User: The target is the AraC family ligand binding domain-containing protein from Candidatus Bathyarchaeota archaeon.

Target sequence: MSAKDTEKIGCWEAHLGSHLKVIASGERMTLIQSVIRSGSKIPPQSHPHEQITFCLQGEAIFRIGRETFQIKKGYSLIIPPNIMHSGMAIGNQEYLSVEAFSTPRQDLLRGEFKPTGSR

Starting minibinder: NDEELLEEIAQMFDDGFFDSIDQQLEASKNASPRDREQLERELERFLEDFVEEFENFLRNGGGGPRRRRRLRRILRRLRRVLRRIRRLRRRRRR

Modelled complex:
Amino acid sequence: MSAKDTEKIGCWEAHLGSHLKVIASGERMTLIQSVIRSGSKIPPQSHPHEQITFCLQGEAIFRIGRETFQIKKGYSLIIPPNIMHSGMAIGNQEYLSVEAFSTPRQDLLRGEFKPTGSR
Amino acid sequence: NDEELLEEIAQMFDDGFFDSIDQQLEASKNASPRDREQLERELERFLEDFVEEFENFLRNGGGGPRRRRRLRRILRRLRRVLRRIRRLRRRRRR
Repeated sequence: MSAKDTEKIGCWEAHLGSHLKVIASGERMTLIQSVIRSGSKIPPQSHPHEQITFCLQGEAIFRIGRETFQIKKGYSLIIPPNIMHSGMAIGNQEYLSVEAFSTPRQDLLRGEFKPTGSR
Repeated sequence: NDEELLEEIAQMFDDGFFDSIDQQLEASKNASPRDREQLERELERFLEDFVEEFENFLRNGGGGPRRRRRLRRILRRLRRVLRRIRRLRRRRRR
């Protein structure tokens, strides 16, 4: 068990203009950081993990199931297990968020990550 | 403004969007039958909602000629993917 400086953790390009890194992972949860260039998109995807996203910077549009949300700094959203979702960073700043998953994202931990939408 | 929001939503439907769906459907061939069926059901629902929204917008005379033409192209791609998904689901009758 330790604290880590997230600035020293490497990141992966999940999709063009979209980078993520695993900033912590325990027995029951994984926390990642996502950075998305303005105008870049998060392709449609689903996963069995429940996801909670908290926006730290910028703005994005998320489609979660049949609902559409605009989020910005200080906003949170919940993506239920297996619900299809997609998104896009908007505005003038790059989008920055942290995202918690329950259960752990084992694919990301093993370094076998492929671009969003290939899992 | 409904028209501005629709325009932003329409930008999501690029080649990456559709390629991602194709990749997921292909990868699902190696998933359990339950997981494959769930993916197909959720994708179908997700895409049907967009189709309904865009069809309503066009039916109500929304947007100029360029915007309507763009939406019709998106709709054709969406409907093609939906037909594929529906065909896959029919093959898996109990």

Reply: All structures and effects on binding discussed here are computed predictions, not measurements.

User: Binder Phe46, in helix 3, rests against target Arg63, Gly65, Met84, His85 and Ser86. Would you expect Phe46 to Asn to destabilise the complex?

Reply: Yes, the complex is likely destabilised, and severely. No reliable bound arrangement emerges. A small polar amide probably cannot cover the broad patch that the ring occupies. The starting design remains the baseline.

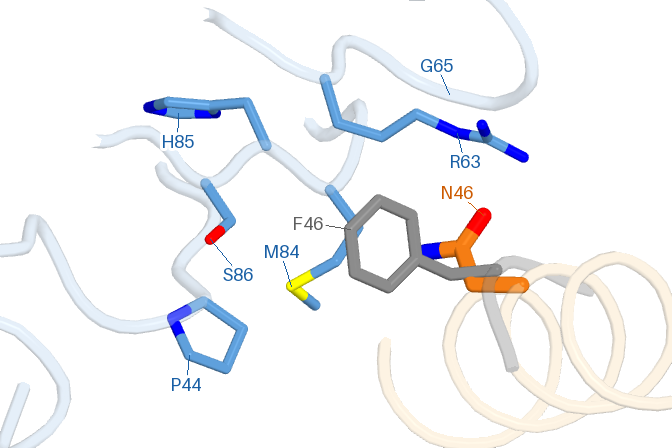
Phe46 to Asn, overlaid on the baseline pose near target Arg63, Met84 and Ser86, with the old side chain gray, the new one orange and target residues blue. Dashes in these pictures mark polar contacts in a single prediction; a bond that most other predictions lack is treated as absent in the text.

User: With that same patch in reach, where does Phe46 to Tyr stand relative to the baseline?

Reply: Far ahead in predicted binding, so it becomes the baseline. Tyr46 still lies against target Arg63, Gly65, Met84 and His85, and adds hydrogen bonds to Ser86 and the backbones of Arg63 and Ser86. The site seems to reward polarity when it comes with an aromatic ring, which Asn lacks.

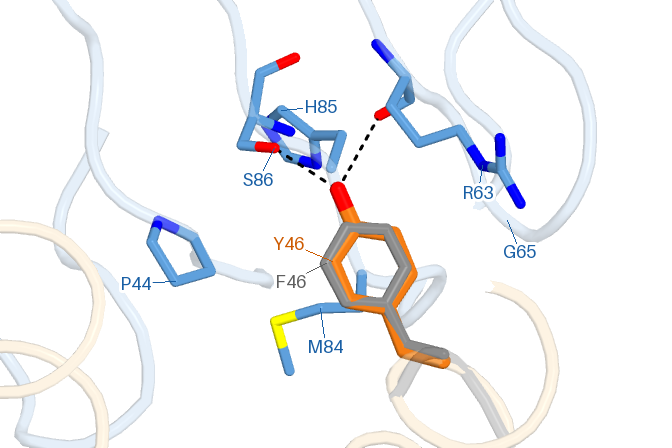
Phe46 to Tyr among target Arg63, Gly65, Met84, His85 and Ser86.

User: Binder Glu4, in helix 1, has no lasting contact with the target. Is Glu4 to Ile a gain or a loss?

Reply: Seemingly neither; the prediction is a wash. Ile4 also stays clear of the target, which may be why its chemistry matters little. Binder Leu5 and Glu8 pick up contact with target Ile61, without evident benefit. Glu4 stays.

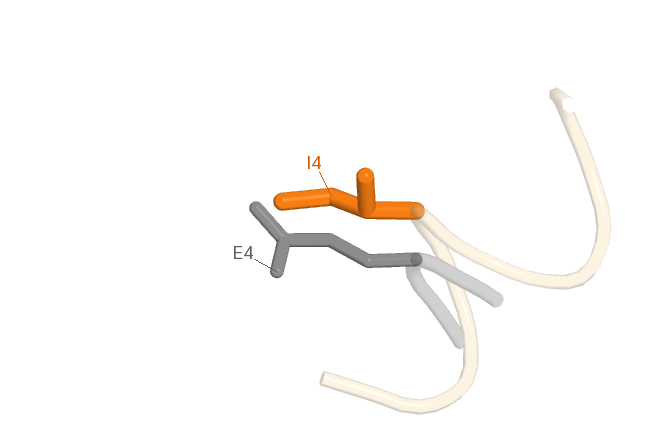
Glu4 to Ile, with no target residue close enough to draw.

User: Binder Phe17, in helix 2, sits against Pro44 in a target loop. Would Phe17 to Leu destabilise the complex?

Reply: Yes, it is predicted to be greatly destabilised, with no convincing docked structure. Aromatic faces pair well with proline rings, and branched leucine probably cannot supply that flat surface, hydrophobic though it is. Phe17 is retained.

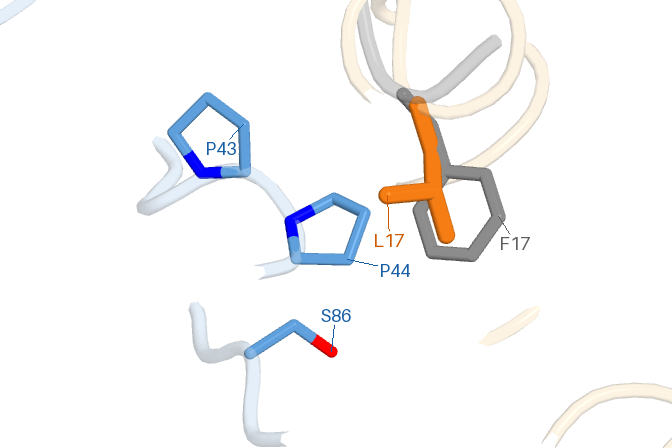
Phe17 to Leu, overlaid on the baseline pose beside target Pro43, Pro44 and Ser86.

User: Binder Ile9, in helix 1, leans on Thr68 in a target strand. Where does Ile9 to Ala stand?

Reply: Behind the baseline in predicted binding. Ala9 only grazes target Ile61 and Thr68, and new contacts from binder Leu5 and Glu8 to Ile61 do not make up for it. A lone methyl group is probably too short to fill the space, so Ile9 stays.

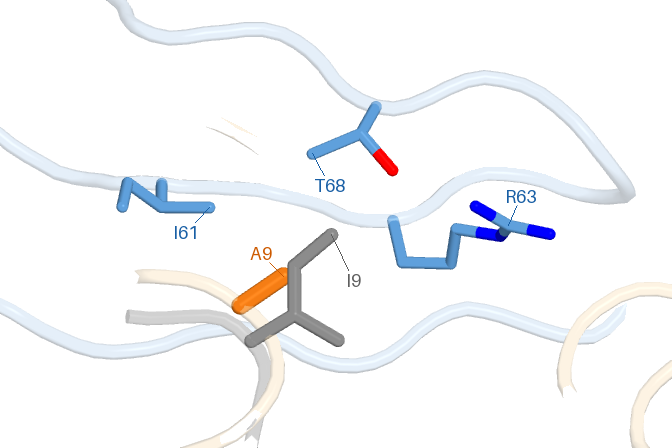
Ile9 to Ala near target Ile61, Arg63 and Thr68.

User: Binder Gln24, in helix 2, hydrogen bonds to the backbone of target Pro44, while Glu42, in helix 3, just brushes target Asn82, Ile83 and Met84. Is Gln24 to Glu with Glu42 to Phe a gain or a loss?

Reply: Seemingly a large loss, with no dependable pose predicted, and both are dropped. Glutamate cannot donate a hydrogen bond to a backbone carbonyl as glutamine can, and phenylalanine might crowd the target loop. Either mutation, or both, could be responsible.

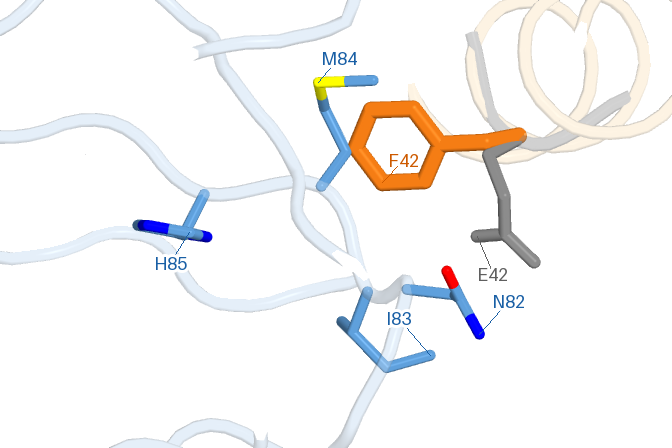
Glu42 to Phe, overlaid on the baseline pose beside target Asn82, Ile83, Met84 and His85.

User: Binder Gln38, in helix 3, touches Asn82 in a target loop. Would you expect Gln38 to Asn to destabilise the complex?

Reply: No, complex stability likely stays about the same. The shorter Asn38 has no persistent target contact, suggesting that the touch on Asn82 contributes little. The baseline keeps Gln38.

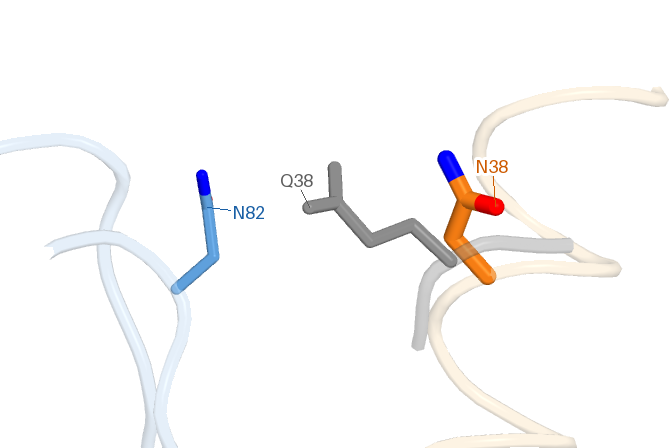
Gln38 to Asn beside target Asn82.

User: Besides that Gln38 contact, binder Phe50 in helix 3 lies against target Arg63. Where does Gln38 to Tyr with Phe50 to Trp stand?

Reply: Far behind the baseline in the prediction, and its placement on the target is uncertain. Both side chains grow, so crowding is plausible, but the blame cannot be assigned. Tolerating a smaller residue at 38 does not mean tolerating a larger one. Neither mutation is kept.

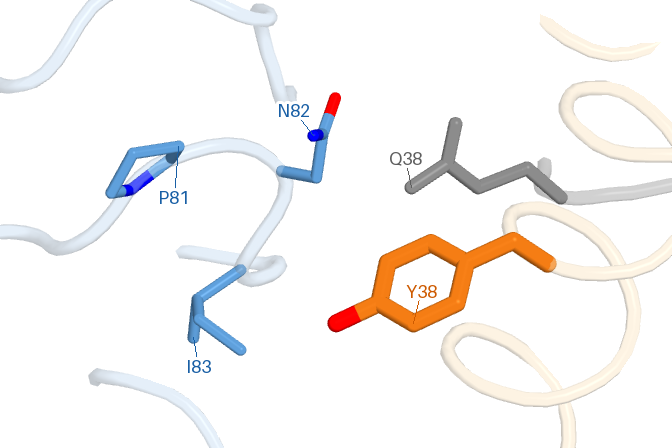
Gln38 to Tyr near target Pro81, Asn82 and Ile83.

User: Binder Met12, in helix 1, nestles against Ile61, Ser86 and Met88 on the target's strands. Is Met12 to Ser a gain or a loss?

Reply: Seemingly a heavy loss; the prediction gives no trustworthy complex. Methionine's long, flexible, nonpolar chain suits this largely hydrophobic patch, whereas serine probably leaves a gap. Met12 stays.

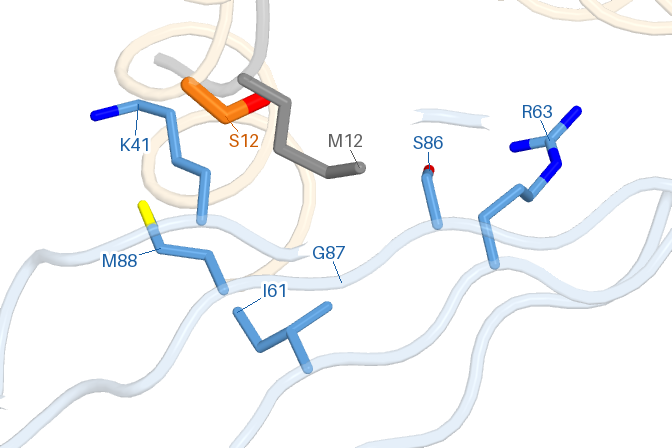
Met12 to Ser, overlaid on the baseline pose near target Ile61, Ser86 and Met88.

User: Back at binder Gln24 and its hydrogen bond to the target's Pro44 backbone, would Gln24 to Tyr alone destabilise the complex?

Reply: Yes, the complex is likely destabilised. Tyr24 gives up that bond and rests on target Met84. Binder Phe17 and Tyr46 gain packing against target Ser86, but binder Asp14 loses its packing on target Lys41, and binder Gln38 leaves target Asn82. The ring appears to shift the fit without replacing the amide's anchor, so Gln24 remains.

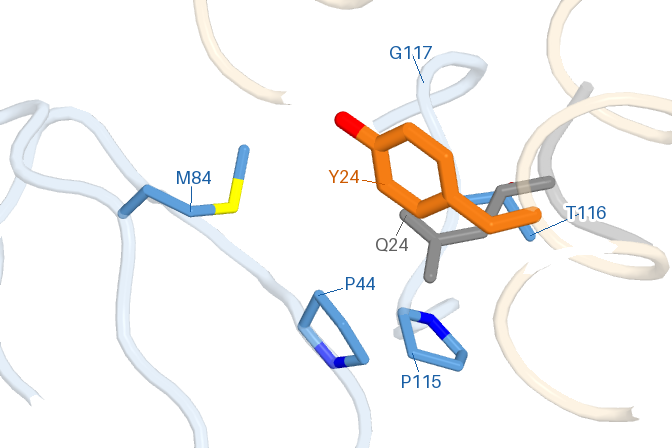
Gln24 to Tyr near target Pro44 and Met84, with the old binder overlaid on the new pose.

User: Binder Gln11, in helix 1, contacts target Met88, while Arg67, in helix 4, has no stable target contact. Where does Gln11 to Met with Arg67 to Leu stand?

Reply: Ahead in predicted binding, and the double mutant becomes the baseline. Met11 keeps the contact with target Met88, plausibly as a better nonpolar partner. Leu67 stays off the target but could affect the binder's own fold, so neither mutation can take the credit alone.

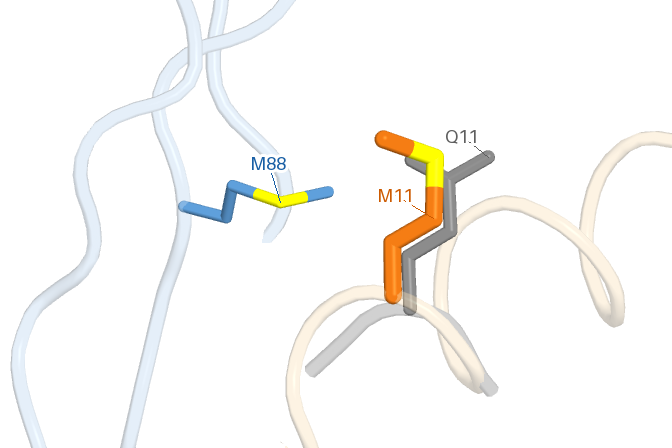
Gln11 to Met beside target Met88.

User: In binder helix 3, Leu43 presses on target Met84, and Glu53 forms a salt bridge with target Arg63. Is Leu43 to Val with Glu53 to Lys a gain or a loss?

Reply: Seemingly a large loss in predicted binding. Val43 hardly reaches Met84, and Lys53 lies against Arg63, positive charge beside positive charge. Binder Asp49 gains a salt bridge to Arg63, and binder Glu8 gains contact with target Ile61 as binder Met12 loses it. Looser packing and repulsion may both contribute, but they cannot be separated. Both mutations are discarded.

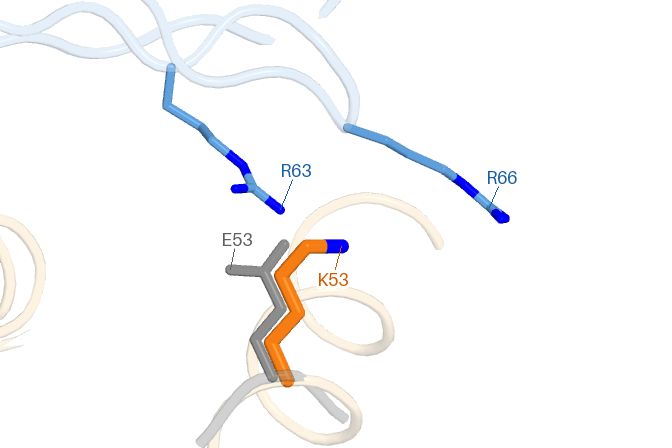
Glu53 to Lys near target Arg63 and Arg66.

User: Binder Glu8, in helix 1, rests on Ile90 in a target loop. Would Glu8 to Arg destabilise the complex?

Reply: No, stability likely stays about the same. Arg8 keeps the Ile90 contact and adds a hydrogen bond to target Gln70. The sign of the charge seems unimportant here, and the new bond may do little more than replace bonds to water. Glu8 stays in the baseline.

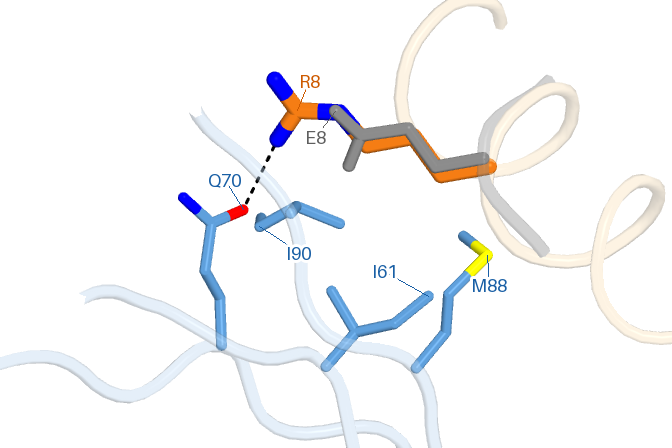
Glu8 to Arg near target Ile61, Gln70, Met88 and Ile90.

User: Starting from that same Ile90 contact, where does Glu8 to Leu stand?

Reply: Ahead of the baseline in predicted binding, and it is carried forward. Leu8 lies against both target Ile61 and Ile90. These isoleucines probably prefer a hydrocarbon neighbour to a charged one, which would also explain why Glu and Arg fare alike.

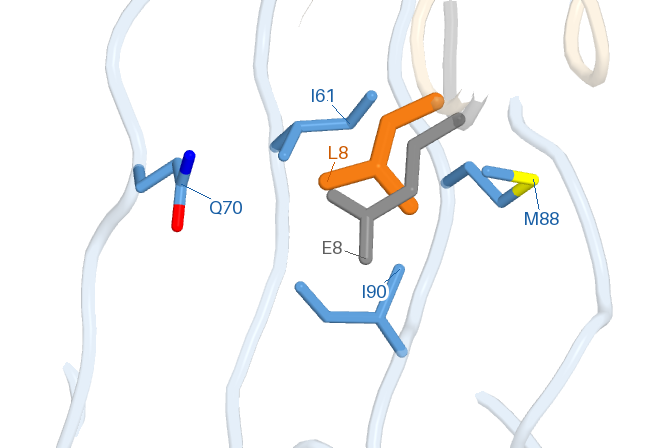
Glu8 to Leu near target Ile61, Gln70, Met88 and Ile90.

User: Binder Ala10, in helix 1, makes no regular contact with the target. Is Ala10 to Glu a gain or a loss?

Reply: Seemingly a large predicted loss, although Glu10 does not engage the target either. Binder Leu8, Ile9 and Met12 lose their respective contacts with target Ile90, Thr68 and Ile61, while binder Tyr46 gains one with target Pro44. Direct contacts do not explain this; the larger, charged side chain may disturb how helix 1 sits. Ala10 stays.

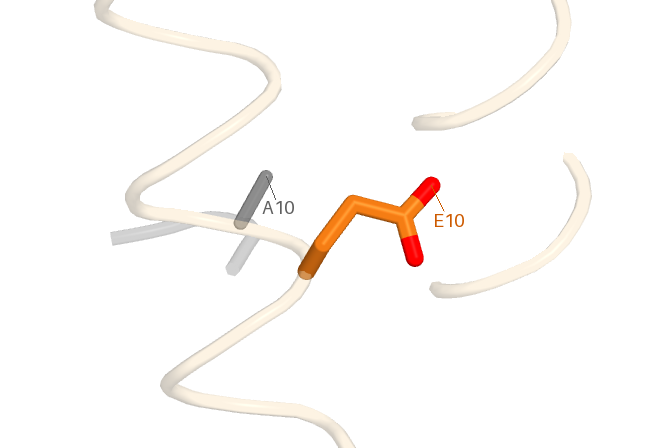
Ala10 to Glu, with the old binder overlaid on the new pose and no target residue close enough to draw.

User: Binder Glu7, also in helix 1, has no sustained target contact. Would Glu7 to Leu destabilise the complex?

Reply: No, complex stability likely stays about the same. Leu7 remains off the target, so its hydrophobic surface presumably finds nothing there to cover. The baseline is unchanged.

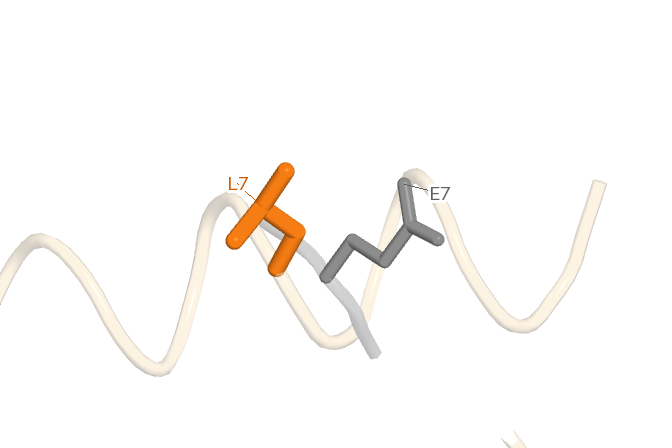
Glu7 to Leu, with no target residue close enough to draw.

User: Which design is best overall?

Reply: The one carrying Glu8 to Leu, Gln11 to Met, Phe46 to Tyr and Arg67 to Leu. Its interface is confidently modelled, and its predicted binding is far better than the starting design's.

Final sequence: NDEELLELIAMMFDDGFFDSIDQQLEASKNASPRDREQLERELERYLEDFVEEFENFLRNGGGGPRLRRRLRRILRRLRRVLRRIRRLRRRRRR

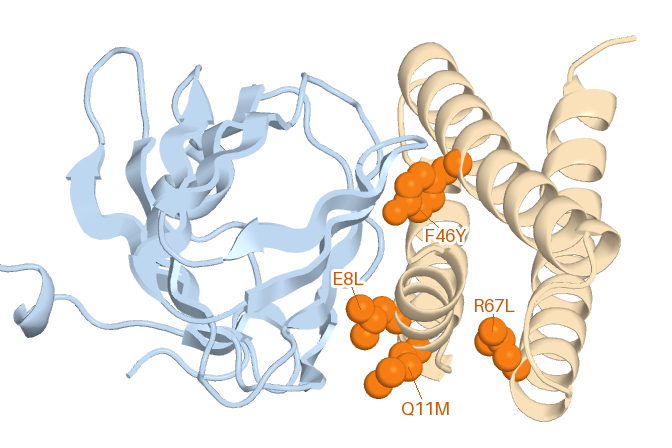
The whole final complex, with the target pale blue, the binder pale orange and side chains that differ from the start as orange spheres.

User: What does this target want from a binder?

Reply: The predictions favor tyrosine at binder position 46, with its ring covering target Arg63, Gly65, Met84 and His85 and its hydroxyl available for hydrogen bonding. At target Pro44, they favor an aromatic ring from binder position 17 and a glutamine at 24 to bond with the backbone.

Along binder helix 1, they favor substantial nonpolar side chains: Leu8, Ile9 and Met12 against target Ile61, Thr68, Ser86, Met88 and Ile90. Met11 suits this pattern, though its evidence is shared with Leu67.

The modelled interface also pairs acidic binder residues with basic target ones: Asp14 with Lys41, Asp49 and Glu52 with Arg66, and Glu53 with Arg63. Binder Leu43, Phe50 and Glu53 look worth keeping, although each is changed only in a double mutant.

The predictions argue against shrinking binder residues 9, 12, 17 or 46, putting tyrosine at 24 or glutamate at 10, and probably against a positive charge beside target Arg63. Added hydrophobicity appears useful where it meets a nonpolar patch, and brings no predicted gain at binder positions 4 and 7.